The target is COP9 signalosome subunit 8.

Target sequence: MPVAVMAESAFSFKKLLDQCENQELEAPGGIATPPVYGQLLALYLLHNDMNNARYLWKRIPPAIKSAHSELGGIWSVGQRIWQRDFPGIYTTISAHQWSEAVQPIMEALRGSVSSWLIKLDLFSKCCDVDVSQ

Starting minibinder: QSSSEERRLRLLREIRRYAKRLPPGQAERINAIADSASDAREMLRRFERYAKSQDSPVLKRAAAILRTIYAALVDD

Folding the sequences together gives this model.
């Protein structure tokens, strides 16, 4: 997706998520392709749907996981999110060379975390009392 | 983890997501299953039975995915 589309609308990632879920549902034998799984896993993380990310991870066949290391990379980003390891999210995203299908999703995820960190920093500097409530 | 009621609510949420991708008659039927089943195992079993009755590849594949979600919920 173009960067301008990513900056303007979460709807394009929601549409991509719907498309990937439909592709899994339409997949012969119920087993999708590695790019579909990678996009789906990353999109669940982007939308903070940690339960579906975990369910998906458990259902991806082990042979596919072992043959396609990008999936493990996406999963490790999810682990950092669960741990609320915000610096680790940045480090993990930056450490991997993502495929063309996954790269824009990871850039959007990194931007969301960065925006949250900037807002938290500004809030802490402005009002200690409001933080304690 | 709290368990039976939490598993039921999580599976119910997932079934409602698949309902949005189905024709209205099938969507209403599976939402009724999700609303009335007493626990996740019963919910899944009734969904699987309904999917089999409908000769629908999409429903059968959704049932297979929901089976794996249920297995994940039990392992938690």
């Amino acid at each position: 997706m173009p960067v301008a589309v990513m900056a303007e609308s979460a709807f394009s990632f929601k549409k991509l998520l719907d498309q990937c879920e439909n592709q899994e549902l339409e997949a012969p034998g119920g087993i999708a392709t590695p790019p579909v799984y990678g996009q789906l896993l990353a999109l669940y993380l982007l939308h903070n749907d940690m339960n579906n990310a975990r369910y998906l991870w458990k259902r991806i066949p082990p042979a596919i996981k072992s043959a396609h290391s990008e999936l493990g990379g996406i999963w490790s980003v999810g682990q950092r999110i669960w741990q609320r390891d915000f610096p680790g999210i940045y480090t993990t995203i930056s450490a991997h060379q993502w495929s063309e299908a996954v790269q824009p999703i990871m850039e959007a995820l990194r931007g969301s975390v960065s925006s949250w960190l900037i807002k938290l920093d500004l809030f802490s500097k402005c009002c200690d009392v409001d933080v304690s409530q | 983890q709290s368990s039976s009621e939490e598993r039921r609510l999580r599976l119910l949420r997932e079934i409602r997501r698949y309902a949005k991708r189905l024709p209205p008659g099938q969507a209403e039927r599976i939402n009724a299953i999700a609303d009335s089943a007493s626990d996740a195992r019963e919910m899944l079993r009734r969904f699987e039975r309904y999917a089999k009755s409908q000769d629908s590849p999409v429903l059968k594949r959704a049932a297979a995915i929901l089976r794996t979600i249920y297995a994940a919920l039990v392992d938690d």

All structures and binding outcomes here are computed predictions, not measurements.

The first trial mutates the binder by Ile69Trp, and what this does to predicted binding is weaken it greatly. Ile69, in helix 4, rests against the target's Tyr55, whereas the tryptophan variant cannot be placed reliably on the target. The indole may be too bulky for this site.

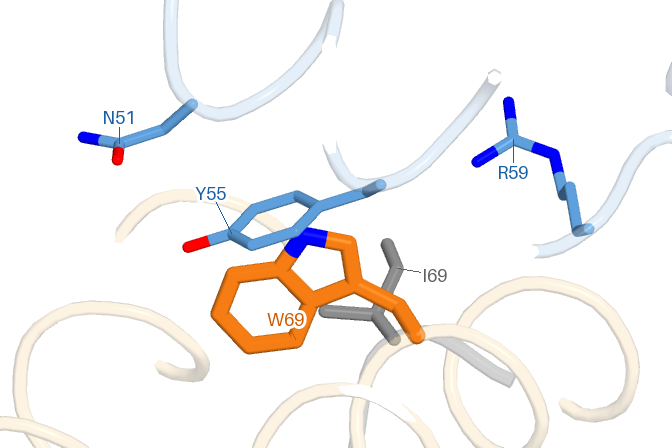
Ile69Trp overlaid on the earlier pose near target Asn51, Tyr55 and Arg59, with the old side chain gray, the new one orange and target residues blue. Each close-up shows one of several predicted models, with close polar atoms joined by dashes; the text goes by what most predictions agree on, which may be fewer bonds.

Ile69Leu on the binder sends predicted binding far below that of the incumbent, the best design so far. The contact with target Tyr55 again gives way to an uncertain pose. Leucine matches isoleucine in size and hydrophobicity but branches farther from the backbone, suggesting that shape matters here.

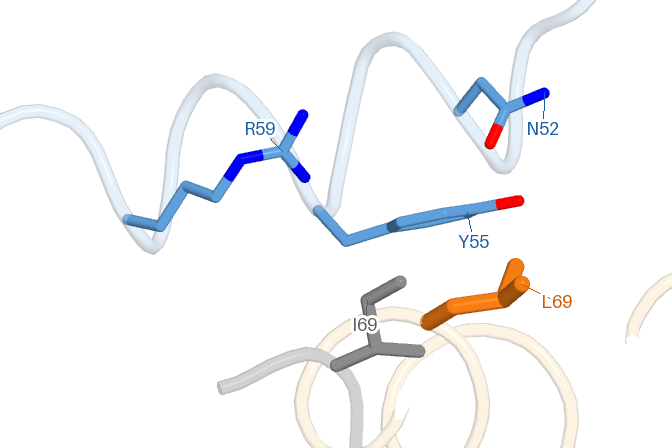
Ile69Leu with target Asn52, Tyr55 and Arg59.

Computed against the incumbent, Asp75Val is negative for binding. Asp75, in helix 4, only grazes the target's Lys58, and valine makes no consistent contact. Losing a weak charge attraction could contribute, as could valine's modest helix propensity.

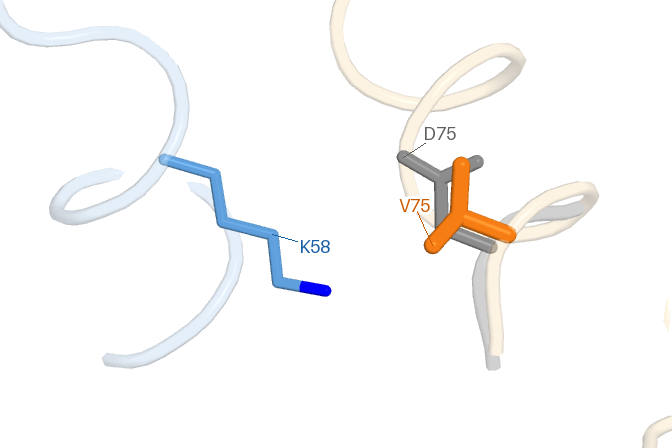
Asp75Val with target Lys58.

The predicted consequence of Thr68Ser is strengthened binding. Thr68, in helix 4, lies against the target's Arg59, which the smaller serine hardly reaches. Elsewhere, binder Arg13 gains a salt bridge with target Asp49, and binder Val58 meets target Leu25. Removing the methyl group may let the binder settle differently. This variant becomes the incumbent.

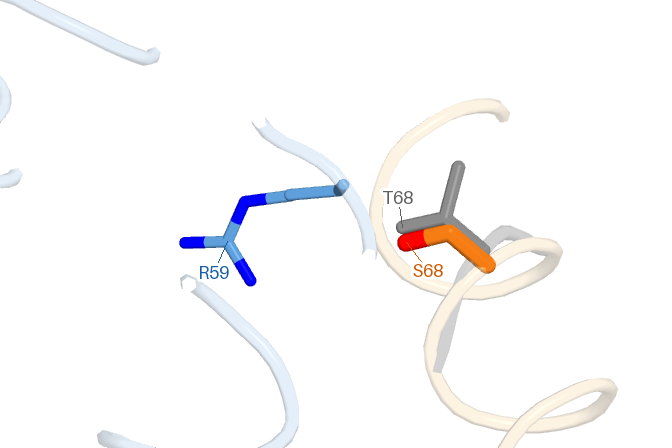
Thr68Ser with target Arg59.

What Ile69Ala does to modelled binding is weaken it. Alanine still touches the target's Tyr55, and new contacts join binder Glu14 to that ring and binder Ser68 to target Arg59, but the binder's Arg13 salt bridge disappears. A methyl group probably fills the site less completely than isoleucine, so the mutation is dropped.

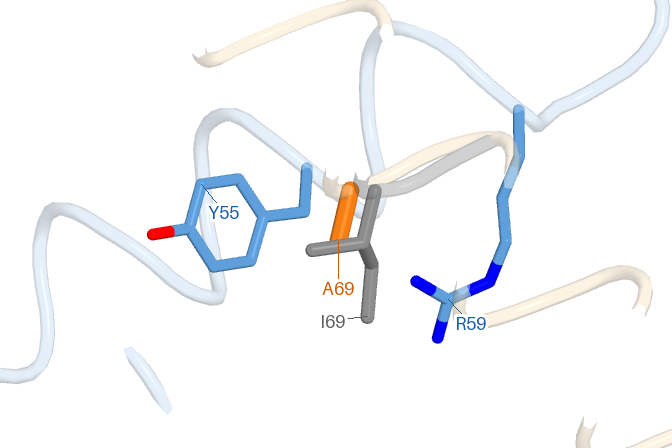
Ile69Ala with target Tyr55 and Arg59.

With Arg21Tyr on the binder, predicted binding rises above the incumbent's. The helix 1 arginine forms salt bridges with the target's Asp18 and Glu21, hydrogen-bonds to its Asn22 and touches its Leu25. Tyrosine lies against all of these and hydrogen-bonds to both acids, including the Asp18 backbone. Binder Lys20 takes up a salt bridge with target Asp18, while binder Arg17 gains hydrogen bonds to target Tyr44 and Asn52. A ring with a polar tip appears to suit this partly acidic, partly hydrophobic patch, and Tyr21 is carried forward.

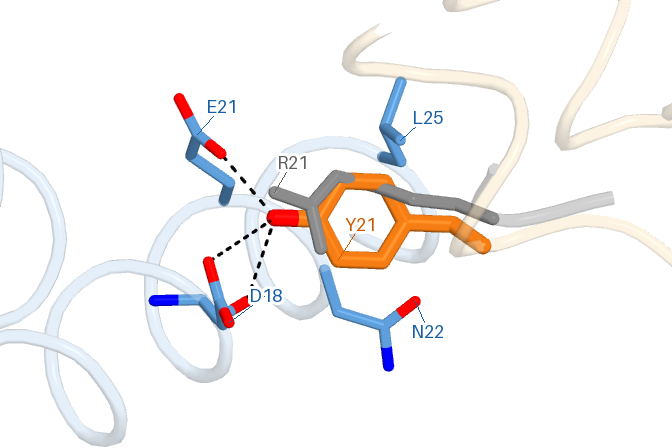
Arg21Tyr with target Asp18, Glu21, Asn22 and Leu25.

When Tyr21Asn is computed against the new incumbent, the outcome is strongly negative for binding. Of the tyrosine's target partners, asparagine retains only a faint contact with Asn22. Binder Arg17 also exchanges its hydrogen bond to target Asn52 for a salt bridge with target Asp49. A short amide seems unable to span the patch.

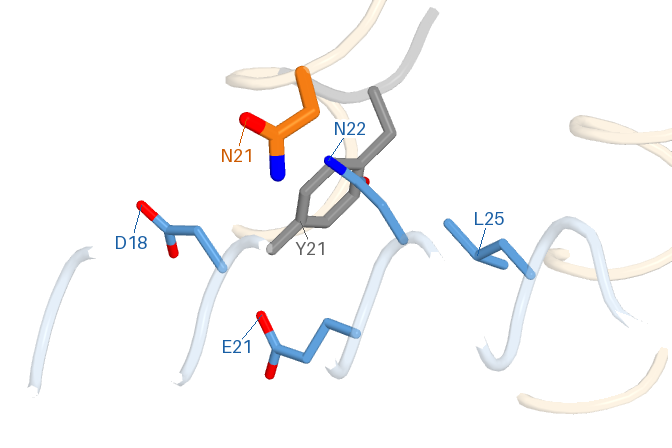
Tyr21Asn with target Asp18, Glu21, Asn22 and Leu25.

The expected consequence of Tyr18Arg is roughly preserved binding. In helix 1, a ring resting on target Leu25 gives way to a positive charge near target Arg59. Binder Arg17 loses its hydrogen bonds to the target's Tyr44 and Asn52 but engages its Glu21 and Asp49, and binder Glu14 meets target Tyr55. These gains may offset the losses and the repulsion. The incumbent keeps Tyr18.

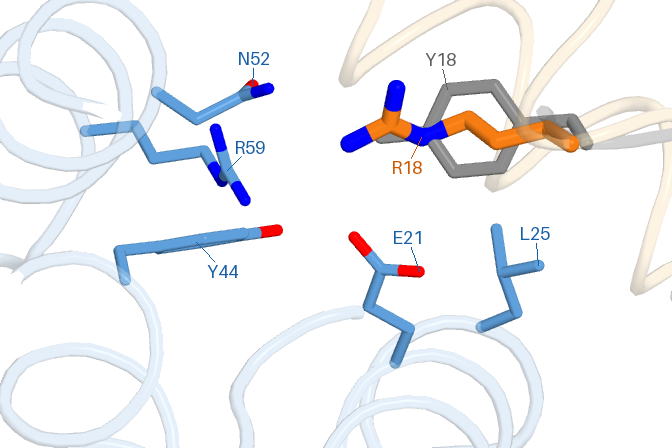
Tyr18Arg with target Glu21, Leu25, Tyr44, Asn52 and Arg59.

What Tyr21Ser does to predicted binding is weaken it sharply. The tyrosine's network across the target's Asp18, Glu21, Asn22 and Leu25 is replaced by no dependable binding arrangement. Serine keeps a hydroxyl, but presumably lacks the reach and surface that the ring supplies.

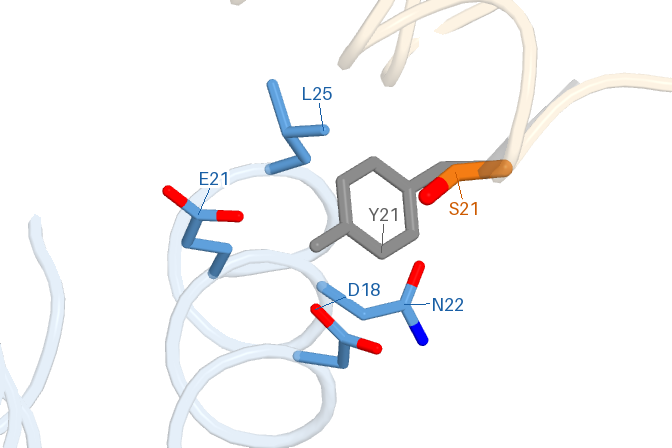
Tyr21Ser overlaid on the earlier pose near target Asp18, Glu21, Asn22 and Leu25.

Leu73Lys on the binder leaves modelled binding far below the incumbent's. Leu73 belongs to the helix 4 face that covers target Tyr55, and with lysine the pose becomes uncertain. A charge is probably costly in this hydrophobic contact, particularly on a target helix already rich in basic residues.

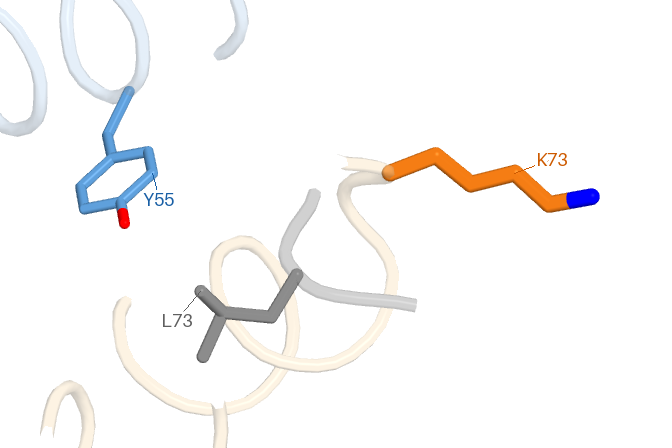
Leu73Lys overlaid on the earlier pose near target Tyr55.

Ile69Leu, now computed with binder Ser68 and Tyr21 in place, is strongly negative for binding. Isoleucine sits against target Tyr55, while the leucine variant again finds no trustworthy placement. The repetition on a different background supports a preference for isoleucine's particular shape.

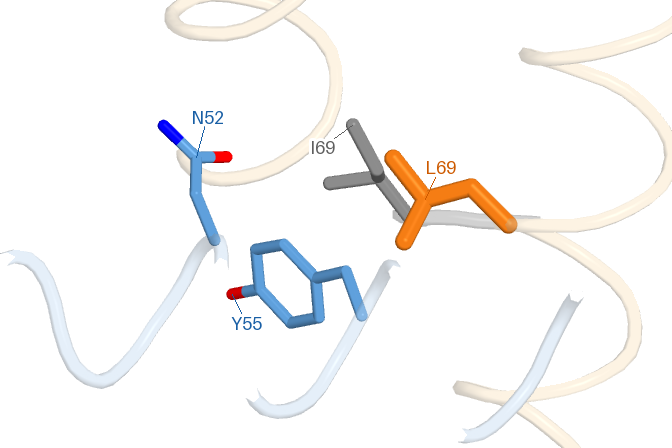
Ile69Leu with target Asn52 and Tyr55.

The predicted consequence of Tyr21His is essentially unchanged binding. Histidine still lies against the target's Asp18, Glu21, Asn22 and Leu25 and hydrogen-bonds to its Glu21, although the hydrogen bonds to its Asp18 are gone. Considered alongside asparagine and serine, this suggests that a polar ring covering the patch matters more than those particular bonds. Tyr21 is retained.

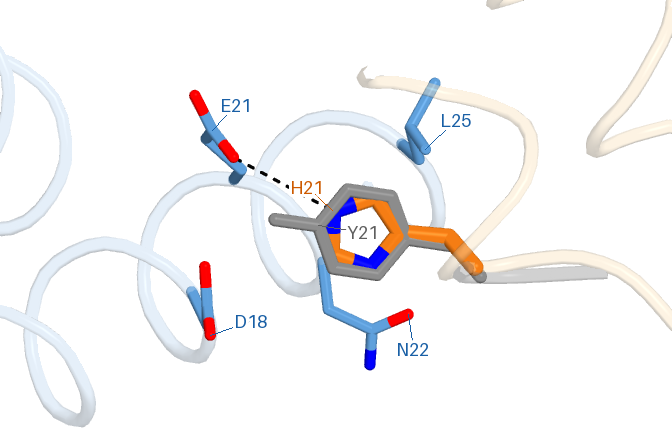
Tyr21His with target Asp18, Glu21, Asn22 and Leu25.

What Arg10Leu and Leu73Ile together do to predicted binding is strengthen it. Binder position 10, in helix 1, only skims the target's Asn51 and Tyr55 with either side chain. Ile73 rests on that tyrosine as leucine does, and binder Glu14 now leans on it too. The contacts explain little, and neither mutation can be credited alone. Both enter the incumbent.

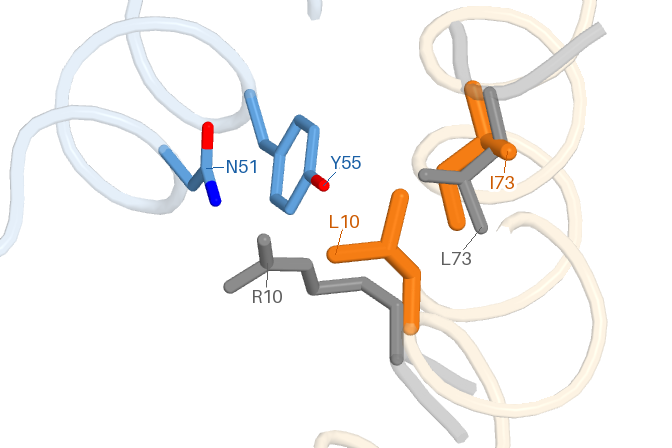
Arg10Leu and Leu73Ile with target Asn51 and Tyr55.

With Asp76Tyr on the binder, expected binding stays about level. The terminal aspartate forms a salt bridge with target Arg54, whereas tyrosine lies against that arginine, which also gains a hydrogen bond to the backbone of binder Ala72. The two ways of engaging it appear comparable, and Asp76 stays.

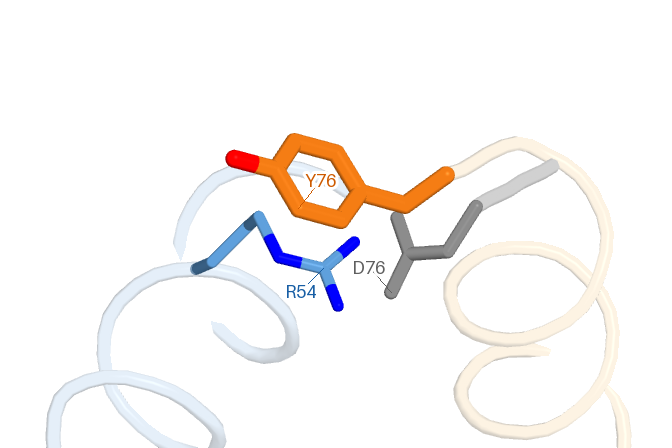
Asp76Tyr with target Arg54.

Computed together against the incumbent, Lys20Met and Arg61Leu are strongly negative for binding. In the incumbent, Lys20 in helix 1 pairs with target Asp18, and Arg61 in helix 4 lies against target Leu25. The double mutant has no reliable pose. Removing positive charge beside an acidic stretch of the target is a plausible cause, but the mutations' effects cannot be separated.

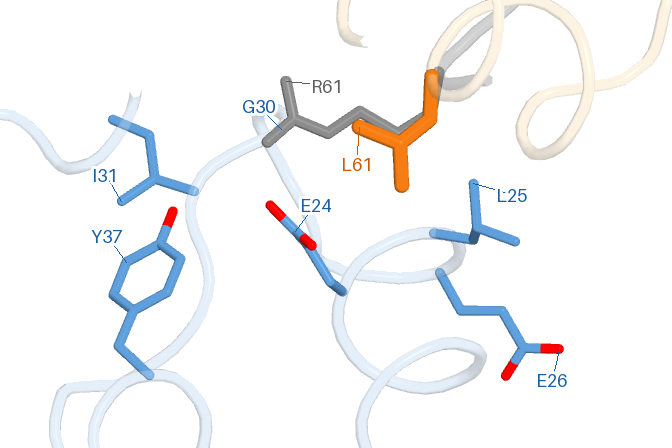
Arg61Leu overlaid on the earlier pose near target Glu24, Leu25, Glu26, Gly30, Ile31 and Tyr37.

The modelled consequence of Lys20Pro with the reversion Ile73Leu is weakened binding. Proline gives up the salt bridge to target Asp18 and makes no steady contact, and binder Tyr21 loses its side-chain hydrogen bond and packing with that aspartate. Leu73 still meets target Tyr55, but binder Ala72 no longer does. Proline may distort helix 1, although the reversion could also contribute.

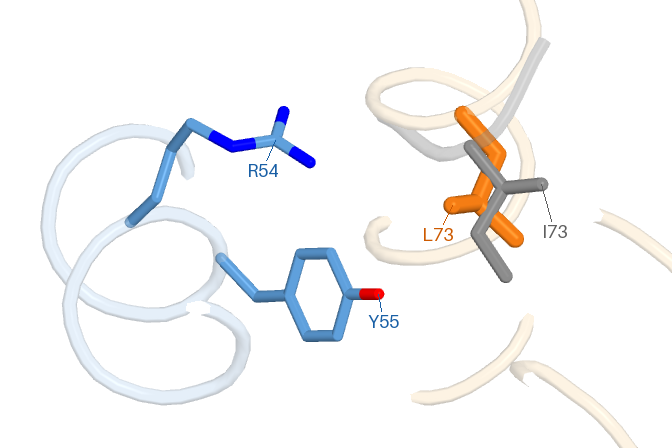
Ile73Leu with target Arg54 and Tyr55.

What Glu14Thr does to predicted binding is weaken it severely. Glu14, in helix 1, hydrogen-bonds to the target's Asn52 and rests on its Tyr55, while threonine merely brushes the asparagine. The short, branched side chain probably cannot reach far enough for either role.

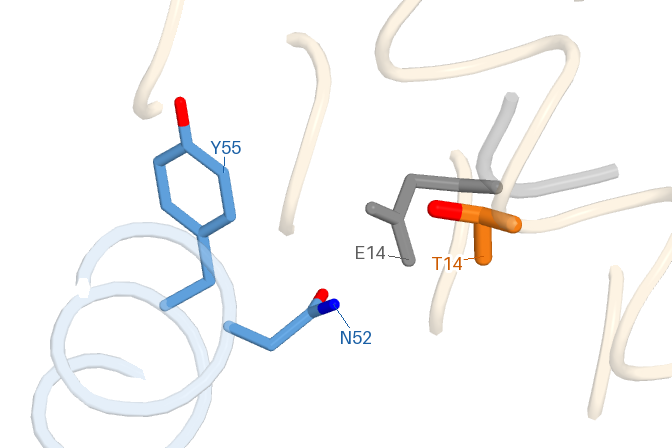
Glu14Thr with target Asn52 and Tyr55.

Glu14Asp on the binder lowers predicted binding relative to the incumbent, though less than threonine does. Aspartate preserves the hydrogen bond to target Asn52 but loses contact with target Tyr55. The comparison suggests that both the carboxylate and glutamate's extra methylene contribute.

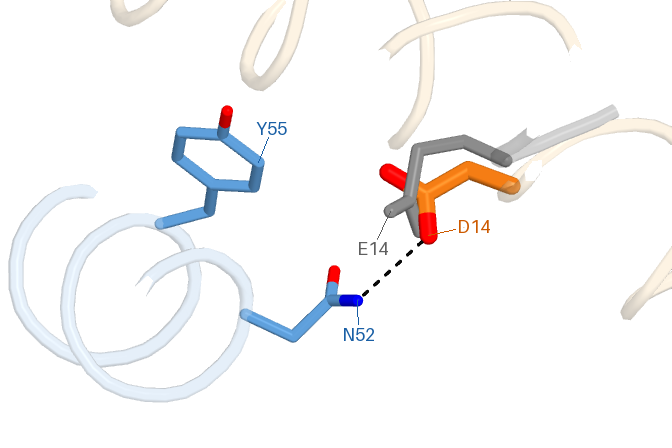
Glu14Asp with target Asn52 and Tyr55.

When Glu14Met and Tyr18His are computed together, the outcome is strongly negative for binding. They replace residues that engage the target's Asn52, Tyr55 and Leu25, and the resulting pose is uncertain. Methionine's lack of a carboxylate fits the other results at position 14, but the histidine's share is unknown.

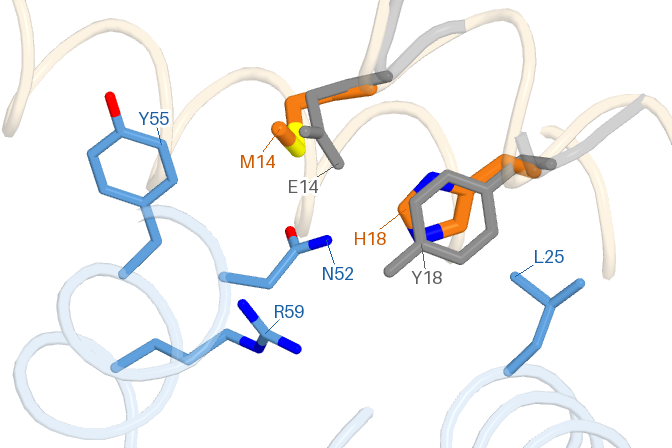
Glu14Met and Tyr18His with target Leu25, Asn52, Tyr55 and Arg59.

The best design overall carries Arg10Leu, Arg21Tyr, Thr68Ser and Leu73Ile. Its interface is confidently modelled, and it is predicted to bind far better than the starting minibinder.

Final sequence: QSSSEERRLLLLREIRRYAKYLPPGQAERINAIADSASDAREMLRRFERYAKSQDSPVLKRAAAILRSIYAAIVDD

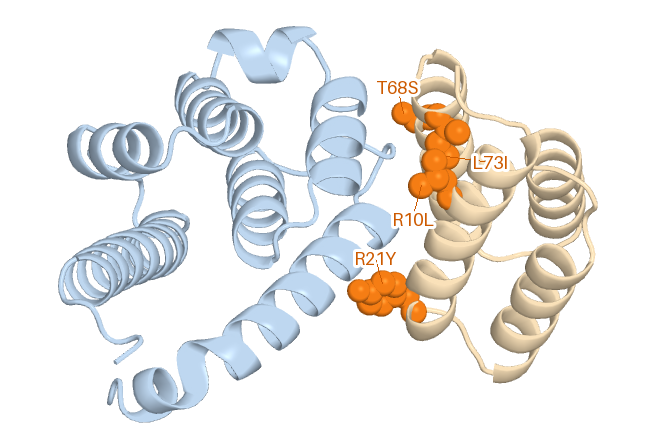
The final complex, with the target pale blue, the binder pale orange and side chains that differ from the start shown as orange spheres.

The predictions favor a binder that covers the target's Tyr55 with Ile69, Ala72 and a hydrophobic residue at 73, and reaches the target's Asn52 and Tyr55 with Glu14. Binder position 21 is best served by a polar ring, tyrosine or histidine, spanning the target's Asp18, Glu21, Asn22 and Leu25. Binder Tyr18, Val58 and Arg61 also surround that leucine, while binder Ile65 meets target Glu24 and Arg59. Binder Arg17 and Lys20 supply positive charge to the target's acids. Serine is preferred to threonine at binder position 68, and positions 18 and 76 tolerate some change.

The predictions disfavor tryptophan, leucine or alanine at binder position 69, lysine at 73, valine at 75, and shorter side chains at 14 or small polar ones at 21. Replacing binder Lys20 or Arg61 also looks risky, although that evidence comes only from paired mutations.